The target is replication factor A protein 3 from Agaricomycetes.

Target sequence: MSTDHHAMRVNYRHLGQYVGKNVRVWGKLLRFEGNDTAIVEASDGGNITVQWAPGTATTMTDTFVEVIGTVKDHQTIKLMACVNMGSKVDLKLANDTVELMHDPRFYQSMFAPLP

Starting nanobody, numbered sequentially along the chain: QVQLQESGGGLVQAGGSLRLSCTTSGRTSGIIQISWFRQAPGEEREFVGAILVVFGSTDYADSVKGRFTISRDNAKNTFYLQMNSLKTEDTAVYYCAALALRSVPRKEINFYWGQGTQVTVSS

Computed backbone of the complex, before any changes:
């Protein structure tokens, strides 16, 4: 497994291309379902199912979260860690950033020296 | 339409610390990354580090890792470069730069530079 700073930031529409890989997703925590599942609305509006080991307490407490986890399928992440992001997040800017990271014209410039 | 102003440069002895500031103004809503670069006399401009604005994650050149830290003032459009354990090799003009996304008429990246601030590290 790569280090966390190499985990790709994704939204809902890109999730399926990362099955088996670790990703980071910013989104709005919509609700919990049972003791082991949360539904998070990703930056592009798609709903992602976030799952963790049954009986394990989660630390997702804020309206907005960054979910770090392994992609199980095109809509499901197995939780590794969560970062609580408070109640004021610019999801449009987050989504624009994710889309730029997936744009072959520009993704090599993110974090790296620019031309 | 984005203006960047660096400040906080000066003379410092080796082993010392300085904090540089980069204040952004103008149409700042599209800024996705703030970077720091430096240029010593007779050398090419060198990447120092960057912060992804909305995510807050940072990355650094190997030569400064563990000594330099980028942060943001949540209340202001100001970004900081904290420079610790300074060496004479860190002497340079330091620039902040903004990578801004413009979505209309098509997605384009624009790159804006500040004027730079001099850092001089004496032995």
């Amino acid at each position: 497994m790569s280090t966390d700073h190499h985990a790709m930031r994704v939204n809902y529409r890109h999730l399926g291309q990362y099955v088996g890989k670790n990703v980071r997703v910013w989104g709005k925590l919509l609700r919990f379902e049972g003791n082991d599942t949360a539904i998070v609305e990703a930056s592009d509006g798609g709903n992602i199912t976030v799952q963790w080991a049954p009986g394990t307490a989660t630390t997702m407490t804020d309206t907005f979260v960054e979910v770090i986890g392994t992609v199980k399928d095109h809509q499901t992440i197995k939780l590794m860690a969560c970062v609580n992001m408070g109640s004021k997040v610019d999801l449009k800017l987050a989504n624009d950033t994710v889309e730029l990271m997936h744009d072959p014209r520009f993704y090599q410039s993110m974090f790296a020296p620019l031309p | 339409q984005v203006q960047l102003q660096e400040s906080g440069g000066g003379l410092v002895q080796a082993g010392g610390s300085l904090r540089l500031s980069c204040t952004t103004s103008g149409r700042t809503s599209g800024i996705i990354q703030i970077s720091w670069f430096r240029q010593a006399p007779g050398e090419e401009r060198e990447f120092v580090g960057a912060i992804l604005v909305v995510f807050g994650s940072t990355d650094y050149a190997d030569s400064v890792k563990g000594r330099f830290t980028i942060s943001r003032d949540n209340a202001k459009n100001t970004f900081y470069l904290q420079m610790n354990s300074l060496k004479t090799e860190d002497t340079a003009v330091y620039y902040c730069a903004a990578l801004a996304l413009r979505s209309v008429p098509r997605k384009e990246i624009n790159f804006y530079w500040g004027q730079g601030t001099q850092v001089t590290v004496s032995s």

All structures and binding outcomes described here are computed predictions, not measurements.

What does Leu52Met/Asp59Leu/Leu99Tyr, spanning CDR2 and CDR3, do to the starting nanobody?

Result: Predicted affinity falls. The mutant loses a negative charge and gains an aromatic ring, but neither it nor the starting nanobody is placed reliably on the target, so contacts cannot explain the loss. The starting nanobody remains the parent sequence, the best design so far and the basis for comparison.

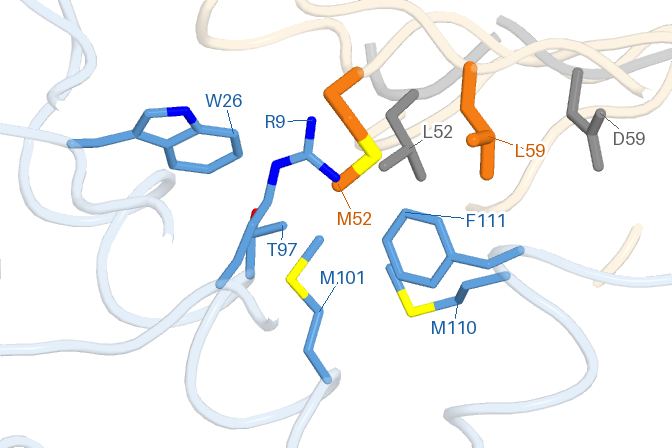
Leu52Met and Asp59Leu (old side chains gray, new orange) with target residues in blue, including Arg9, Trp26, Met101 and Phe111. Here and below, any dashes link polar atoms that lie close in one sampled model; the text counts only contacts that most of the models share.

How does Thr58Ile/Asp59Pro in CDR2 fare together with Leu101His in CDR3?

Result: This mutant is expected to reduce affinity. Proline restricts the backbone and histidine is more polar than leucine, but with the binding geometry unsettled, none of the three mutations can be singled out.

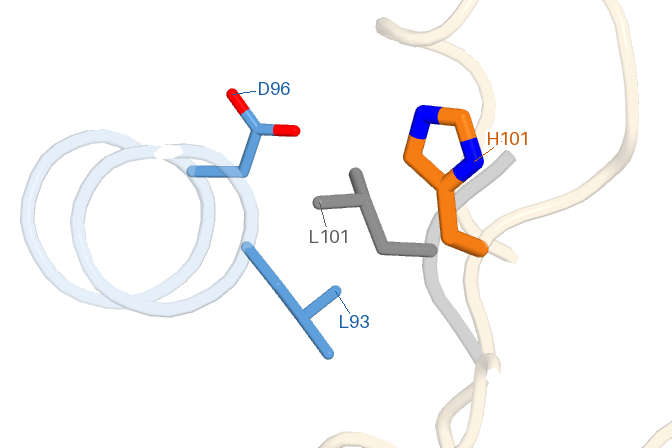
Leu101His with target Leu93 and Asp96, the parent superimposed on the mutant's pose.

What follows from the conservative CDR3 mutations Leu99Val/Lys107Arg/Ile109Val?

Result: The predicted effect is negative. Two hydrophobic side chains shrink and the positive charge is kept. The complex is too uncertain to show which change matters.

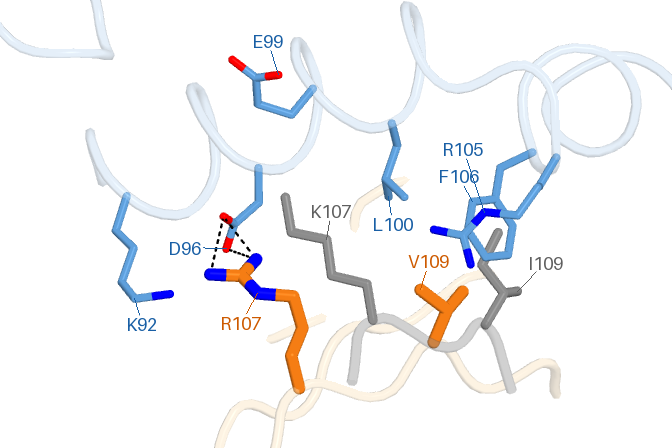
Ile109Val and Lys107Arg with target Asp96, Leu100, Arg105 and Phe106.

What happens with one mutation in each CDR, Ser29Asn/Ser57Ala/Leu101Tyr?

Result: Predicted affinity is essentially unchanged, and the parent sequence stays. The nanobody still has no well-defined position, and the mutations could be individually neutral or could offset one another.

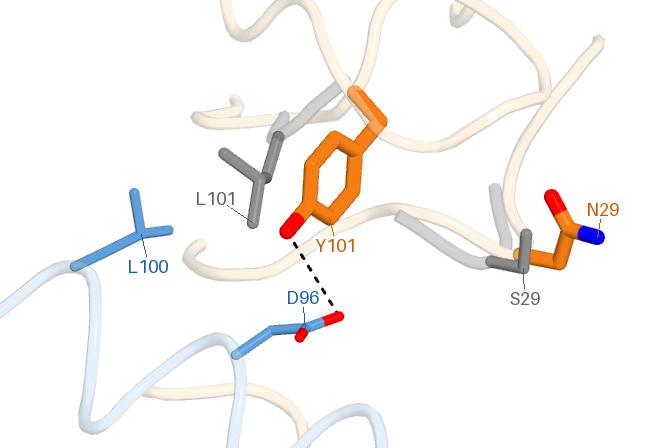
Leu101Tyr and Ser29Asn with target Asp96 and Leu100.

What is the effect of Phe55Leu alone, in CDR2?

Result: It brings a predicted loss. Leucine keeps the hydrophobic character but gives up the ring, which suggests that size or aromatic shape matters here. There are no trustworthy contacts to confirm this.

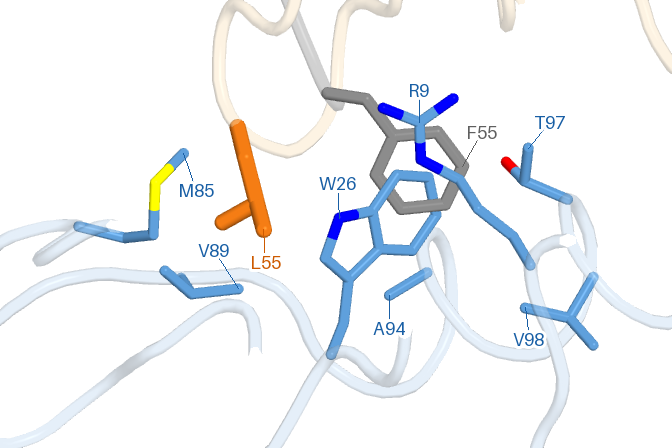
Phe55Leu with target Arg9, Trp26, Ala94 and Thr97.

How does Ile32Leu/Val54Leu, in CDR1 and CDR2, compare with the parent sequence?

Result: Predicted affinity drops. Both mutations move a side chain's branch point away from the backbone. Shape may therefore count at one or both positions, although the uncertain placement leaves this open.

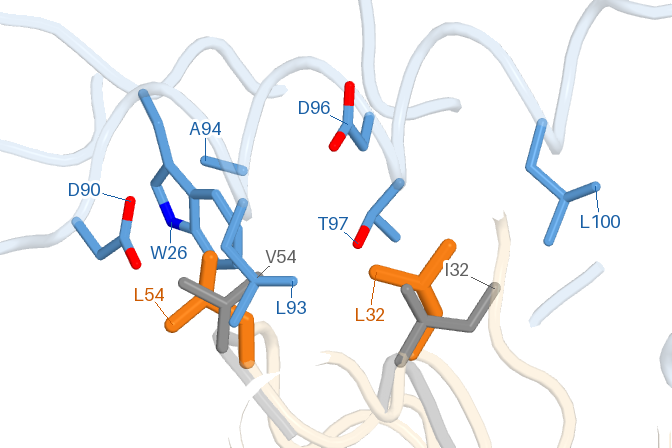
Val54Leu and Ile32Leu with target Trp26, Leu93, Thr97 and Leu100.

What does reversing a CDR3 charge with Lys107Glu do?

Result: The predicted effect is probably negative. An acidic side chain may suit this position less than a basic one, but no dependable binding geometry identifies a partner for either.

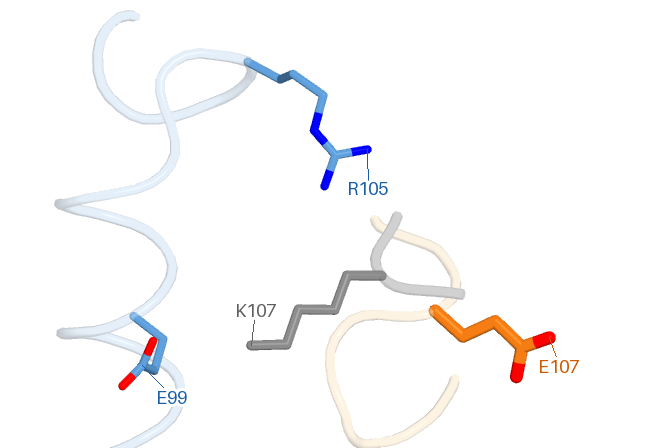
Lys107Glu with target Glu99 and Arg105.

What comes of Phe55Leu/Ile109Leu, which puts leucine into both CDR2 and CDR3?

Result: The pair is expected to reduce affinity. This agrees with Phe55Leu alone, so it says little about position 109. The interface again remains unresolved.

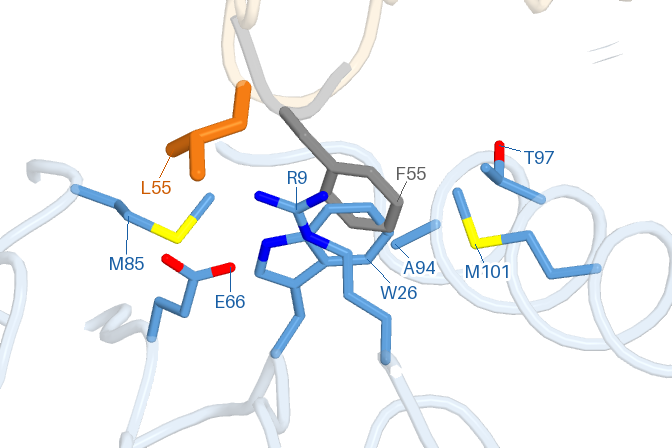
Phe55Leu with target Arg9, Trp26, Met85 and Met101.

How does the nanobody respond to Ile31Val/Val54Leu/Leu99Asp, spread over all three CDRs?

Result: Predicted affinity falls. Exchanging leucine for a charged aspartate is the sharpest chemical change, but without a reliable complex the loss cannot be assigned to it.

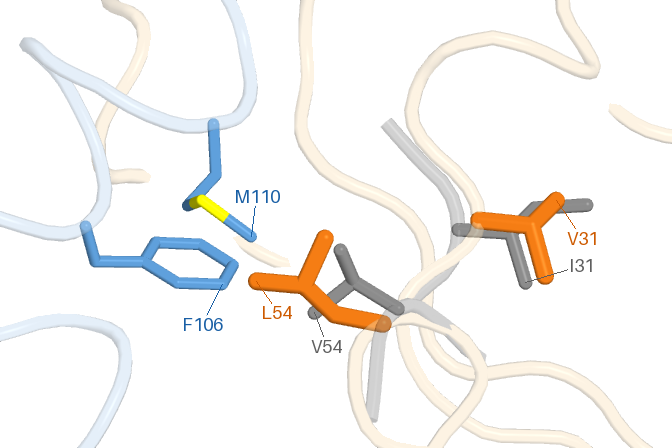
Val54Leu and Ile31Val with target Phe106 and Met110, the parent superimposed on the mutant's pose.

What does Val104Ser/Ile109Val do in CDR3?

Result: Predicted affinity rises, and this mutant becomes the parent sequence. The nanobody now takes a defined position on the target. Its Val109 rests against target Leu100 and Phe106, a hydrophobic pair well suited to a small nonpolar side chain, while its Ser104 makes no consistent contact.

It is tempting to credit Val109, but Ile109Val also appears in the earlier CDR3 triple mutant with a predicted loss. Ser104 could act indirectly through loop shape, so the gain belongs to the pair.

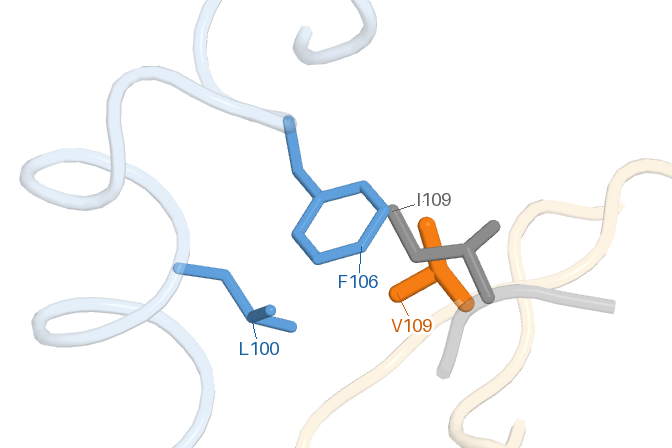
Ile109Val with target Leu100 and Phe106.

On this new parent sequence, what is the effect of Phe55Gly/Lys107Leu?

Result: There is a large predicted loss. In the parent, Phe55 lies against target Trp26, Glu66, Met85 and Val89. Nanobody Lys107 forms a salt bridge with target Asp96, while sitting near the like charge of target Lys92. The mutant gives up both the ring and the charge, and can no longer be placed reliably. Losing the ring is a plausible cause, given Phe55Leu, but the two mutations are not separated here.

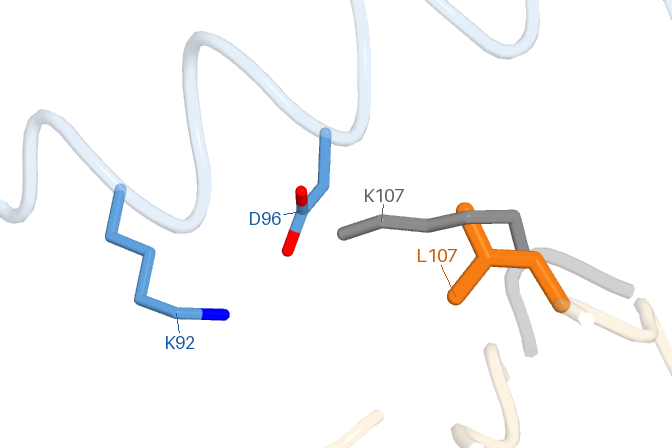
Lys107Leu with target Lys92 and Asp96, the mutant superimposed on the parent's pose.

What happens when Leu52Ile exchanges one isomer for another in CDR2?

Result: The mutation is expected to enhance affinity and is carried forward. Leu52 touches target Arg9, Trp26, Met101 and Phe111, whereas Ile52 keeps only Met101 and Phe111. Other nanobody residues adjust: Val54 gains target Trp26, and Ile32 trades target Leu93 for Thr97 and Leu100. Phe55 leaves target Met85, and Glu108 loses its salt bridge with target Arg105.

The beta-branched isoleucine probably lets its neighbors settle better against the target's helix and Trp26. A mutation can help even when the mutated residue itself touches less.

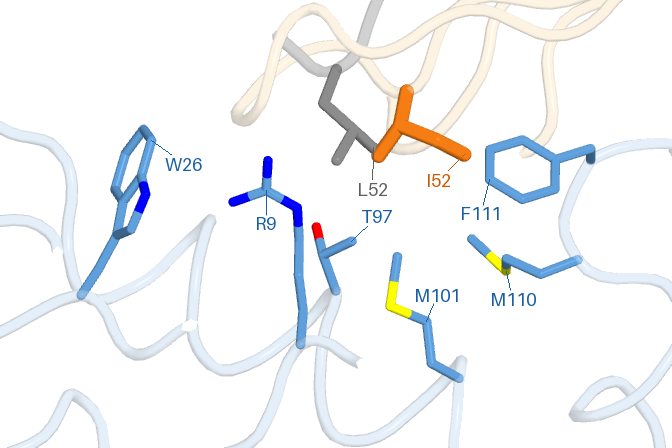
Leu52Ile with target Arg9, Trp26, Met101 and Phe111.

What does lengthening a polar CDR2 side chain with Ser57Gln do?

Result: Predicted affinity falls. Ser57 only grazes target Arg9, while Gln57 reaches far enough to hydrogen-bond with it. Target Arg105 also gains a backbone hydrogen bond with nanobody Lys107 and a salt bridge with Glu108. However, nanobody Phe47 loses target Ala112, and Val54 loses target Trp26. The new polar bonds, which must compete with water, may not repay the lost hydrophobic packing.

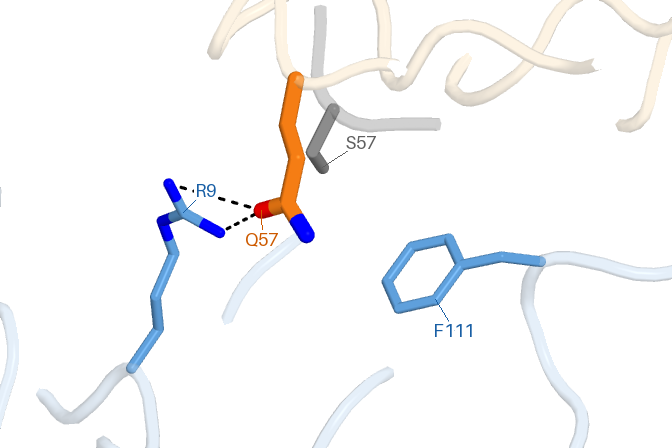
Ser57Gln with target Arg9 and Phe111.

How does Ile32Leu/Phe55Gln, in CDR1 and CDR2, fare?

Result: The predicted effect is strongly negative. In the parent sequence, Ile32 meets target Thr97, Leu100 and Met110, and Phe55 nestles among target Arg9, Trp26, Ala94, Thr97, Val98 and Met101. The mutant has no settled binding mode. A polar amide seems a poor replacement for a ring in this largely nonpolar site, though Ile32Leu may contribute too.

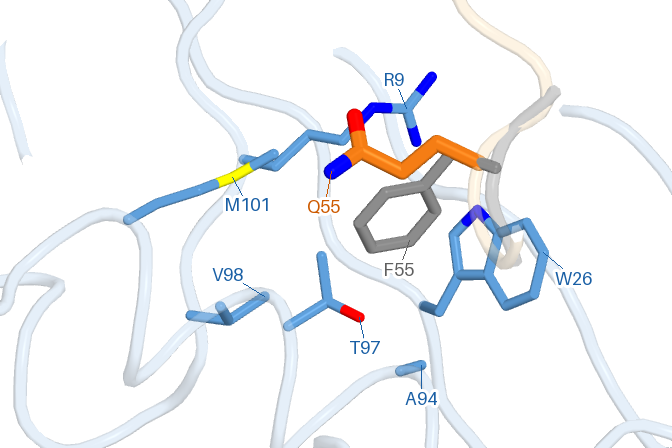
Phe55Gln with target Arg9, Trp26, Val98 and Met101, the mutant superimposed on the parent's pose.

What follows when Phe55Tyr/Val109Trp enlarges two interface residues?

Result: Predicted affinity falls sharply. The parent's Phe55 occupies the site around target Trp26, and its Val109 sits on target Leu100 and Phe106, but the mutant's placement is uncertain. Tyrosine adds a hydroxyl that is costly to bury without a partner, and tryptophan is far bulkier than valine. Either could spoil the fit.

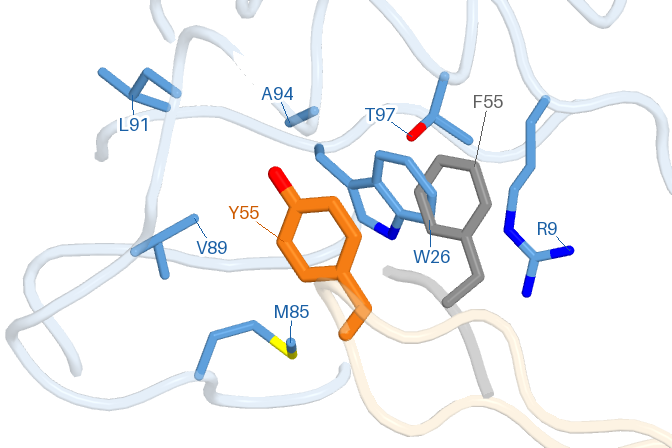
Phe55Tyr with target Arg9, Trp26, Met85 and Ala94.

What is the outcome of Ser57Gln/Lys107Leu/Phe111Tyr, across CDR2 and CDR3?

Result: A large predicted gain makes this mutant the parent sequence. Lys107 only brushes target Arg105, whereas Leu107 lies along target Asp96 and Glu99 and makes a backbone hydrogen bond to Arg105. Gln57 again hydrogen-bonds to target Arg9. Nanobody residue 111 exchanges packing against target Leu114 for a glancing contact with Ser109, and nanobody Phe47 loses target Ala112.

Leucine can pack against the carbon portions of acidic side chains, which may seat CDR3 better on the helix. Nanobody Val54 also keeps target Trp26 this time. Still, no single mutation can take the credit. Ser57Gln alone and Lys107Leu beside Phe55Gly both give predicted losses, so context matters.

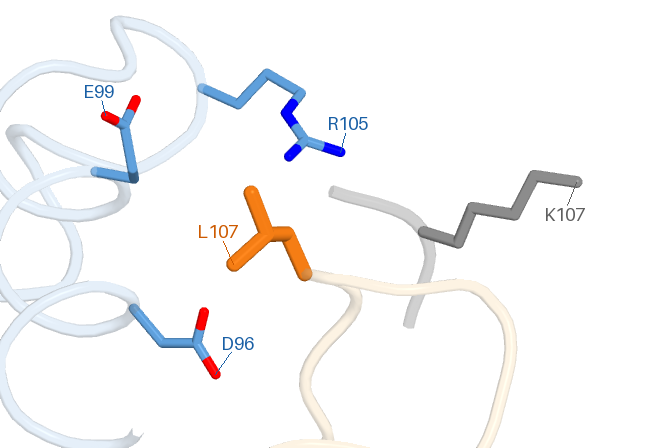
Lys107Leu with target Asp96, Glu99 and Arg105, the preceding parent superimposed on the mutant's pose.

What does an aromatic ring in CDR1, from Gln33Tyr, do?

Result: It is expected to reduce affinity greatly. Gln33 rests against target Met110, and Tyr33 keeps that contact while adding target Phe111. Meanwhile, nanobody Phe55 loses target Met101. The larger side chain may push CDR2 out of its preferred position, although these modest contact changes do not fully explain so large a loss.

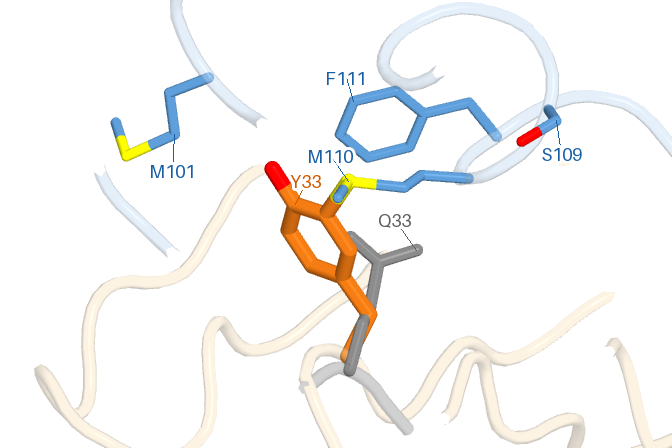
Gln33Tyr with target Met101, Ser109, Met110 and Phe111.

How does Thr58Val/Tyr111His, in CDR2 and CDR3, compare with the parent sequence?

Result: The predicted loss is large. Neither threonine nor valine at position 58 touches the target consistently. His111 packs against target Leu114, where Tyr111 only skims Ser109. Elsewhere, nanobody Ala50 and Asp59 both lose target Phe111. Removing the hydroxyl next to Asp59 might disturb that part of CDR2, but the histidine could also shift the nanobody.

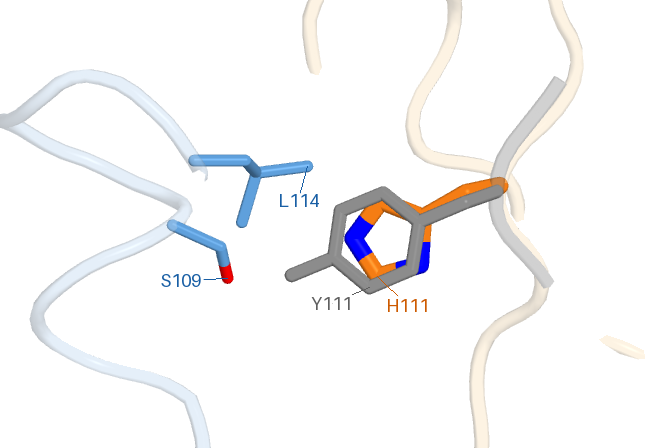
Tyr111His with target Ser109 and Leu114.

What happens when Gly30Trp/Ala50Met enlarges two small residues in CDR1 and CDR2?

Result: Predicted affinity drops steeply. Gly30 lightly touches target Leu93, while Trp30 finds no lasting partner. Met50 contacts target Phe111, as Ala50 does, but nanobody Ile52 moves from that residue to target Met110, and nanobody Leu99 loses Met110. New hydrogen bonds from nanobody Ser104 to target Lys92 and Asp96 do not compensate. Methionine may crowd the hydrophobic cluster, or CDR1 may need glycine's flexibility.

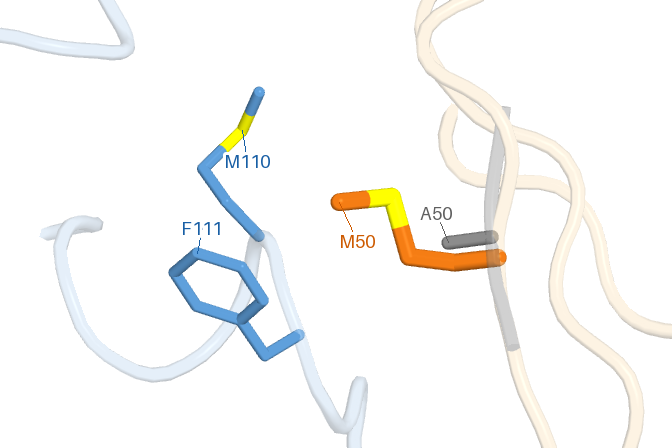
Ala50Met with target Met110 and Phe111.

The best design overall is Leu52Ile/Ser57Gln/Val104Ser/Lys107Leu/Ile109Val/Phe111Tyr, with a confidently modelled interface and a large predicted gain over the starting nanobody.

Final sequence: QVQLQESGGGLVQAGGSLRLSCTTSGRTSGIIQISWFRQAPGEEREFVGAIIVVFGQTDYADSVKGRFTISRDNAKNTFYLQMNSLKTEDTAVYYCAALALRSSPRLEVNYYWGQGTQVTVSS

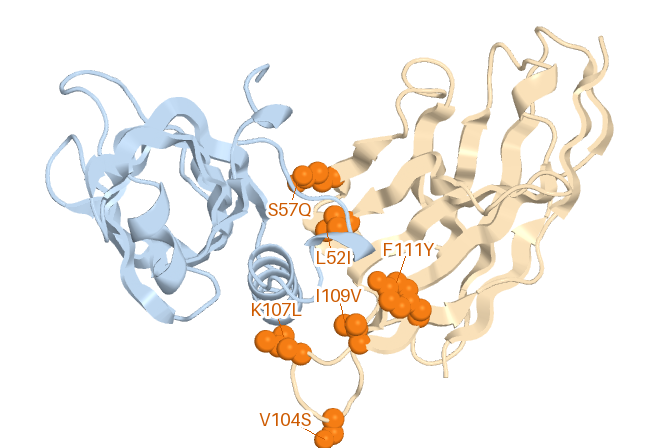
The final complex, with the target pale blue, the nanobody pale orange and side chains that differ from the start as orange spheres.

The predictions favor a binder that covers this target's nonpolar surface with closely fitted side chains. CDR2 is central. Nanobody Phe55 sits between target Arg9 and Trp26 and the helix face from Ala94 to Met101, and every mutant that replaces it shows a predicted loss. Beside it, Val54 meets target Trp26 and the helix, and isoleucine is preferred to leucine at position 52, against target Met101 and Phe111. The small Ala50 and Asp59 also pack against target Phe111, while nanobody Gln33 and Leu99 cover target Met110.

Along the target helix, the favored design uses aliphatic side chains: Ile32 against target Thr97 and Leu100, Leu101 against Asp96, Leu107 against Asp96 and Glu99, and Val109 against Leu100 and the nearby Phe106. Polar contacts complete the interface. Nanobody Arg106 forms a salt bridge with target Asp96 despite the nearby target Lys92, and Glu108 pairs with target Arg105. Gln57 hydrogen-bonds to target Arg9, but is favored only in combination with Leu107 and Tyr111.

The predictions argue against smaller or more polar residues at nanobody position 55 and against tyrosine at 33. Added bulk at 30, 50 and 109 also looks unfavorable, though that evidence comes from combined mutations. Above all, they give little reward for a new hydrogen bond or contact gained at the expense of the packing around target Trp26, Met101 and Phe111.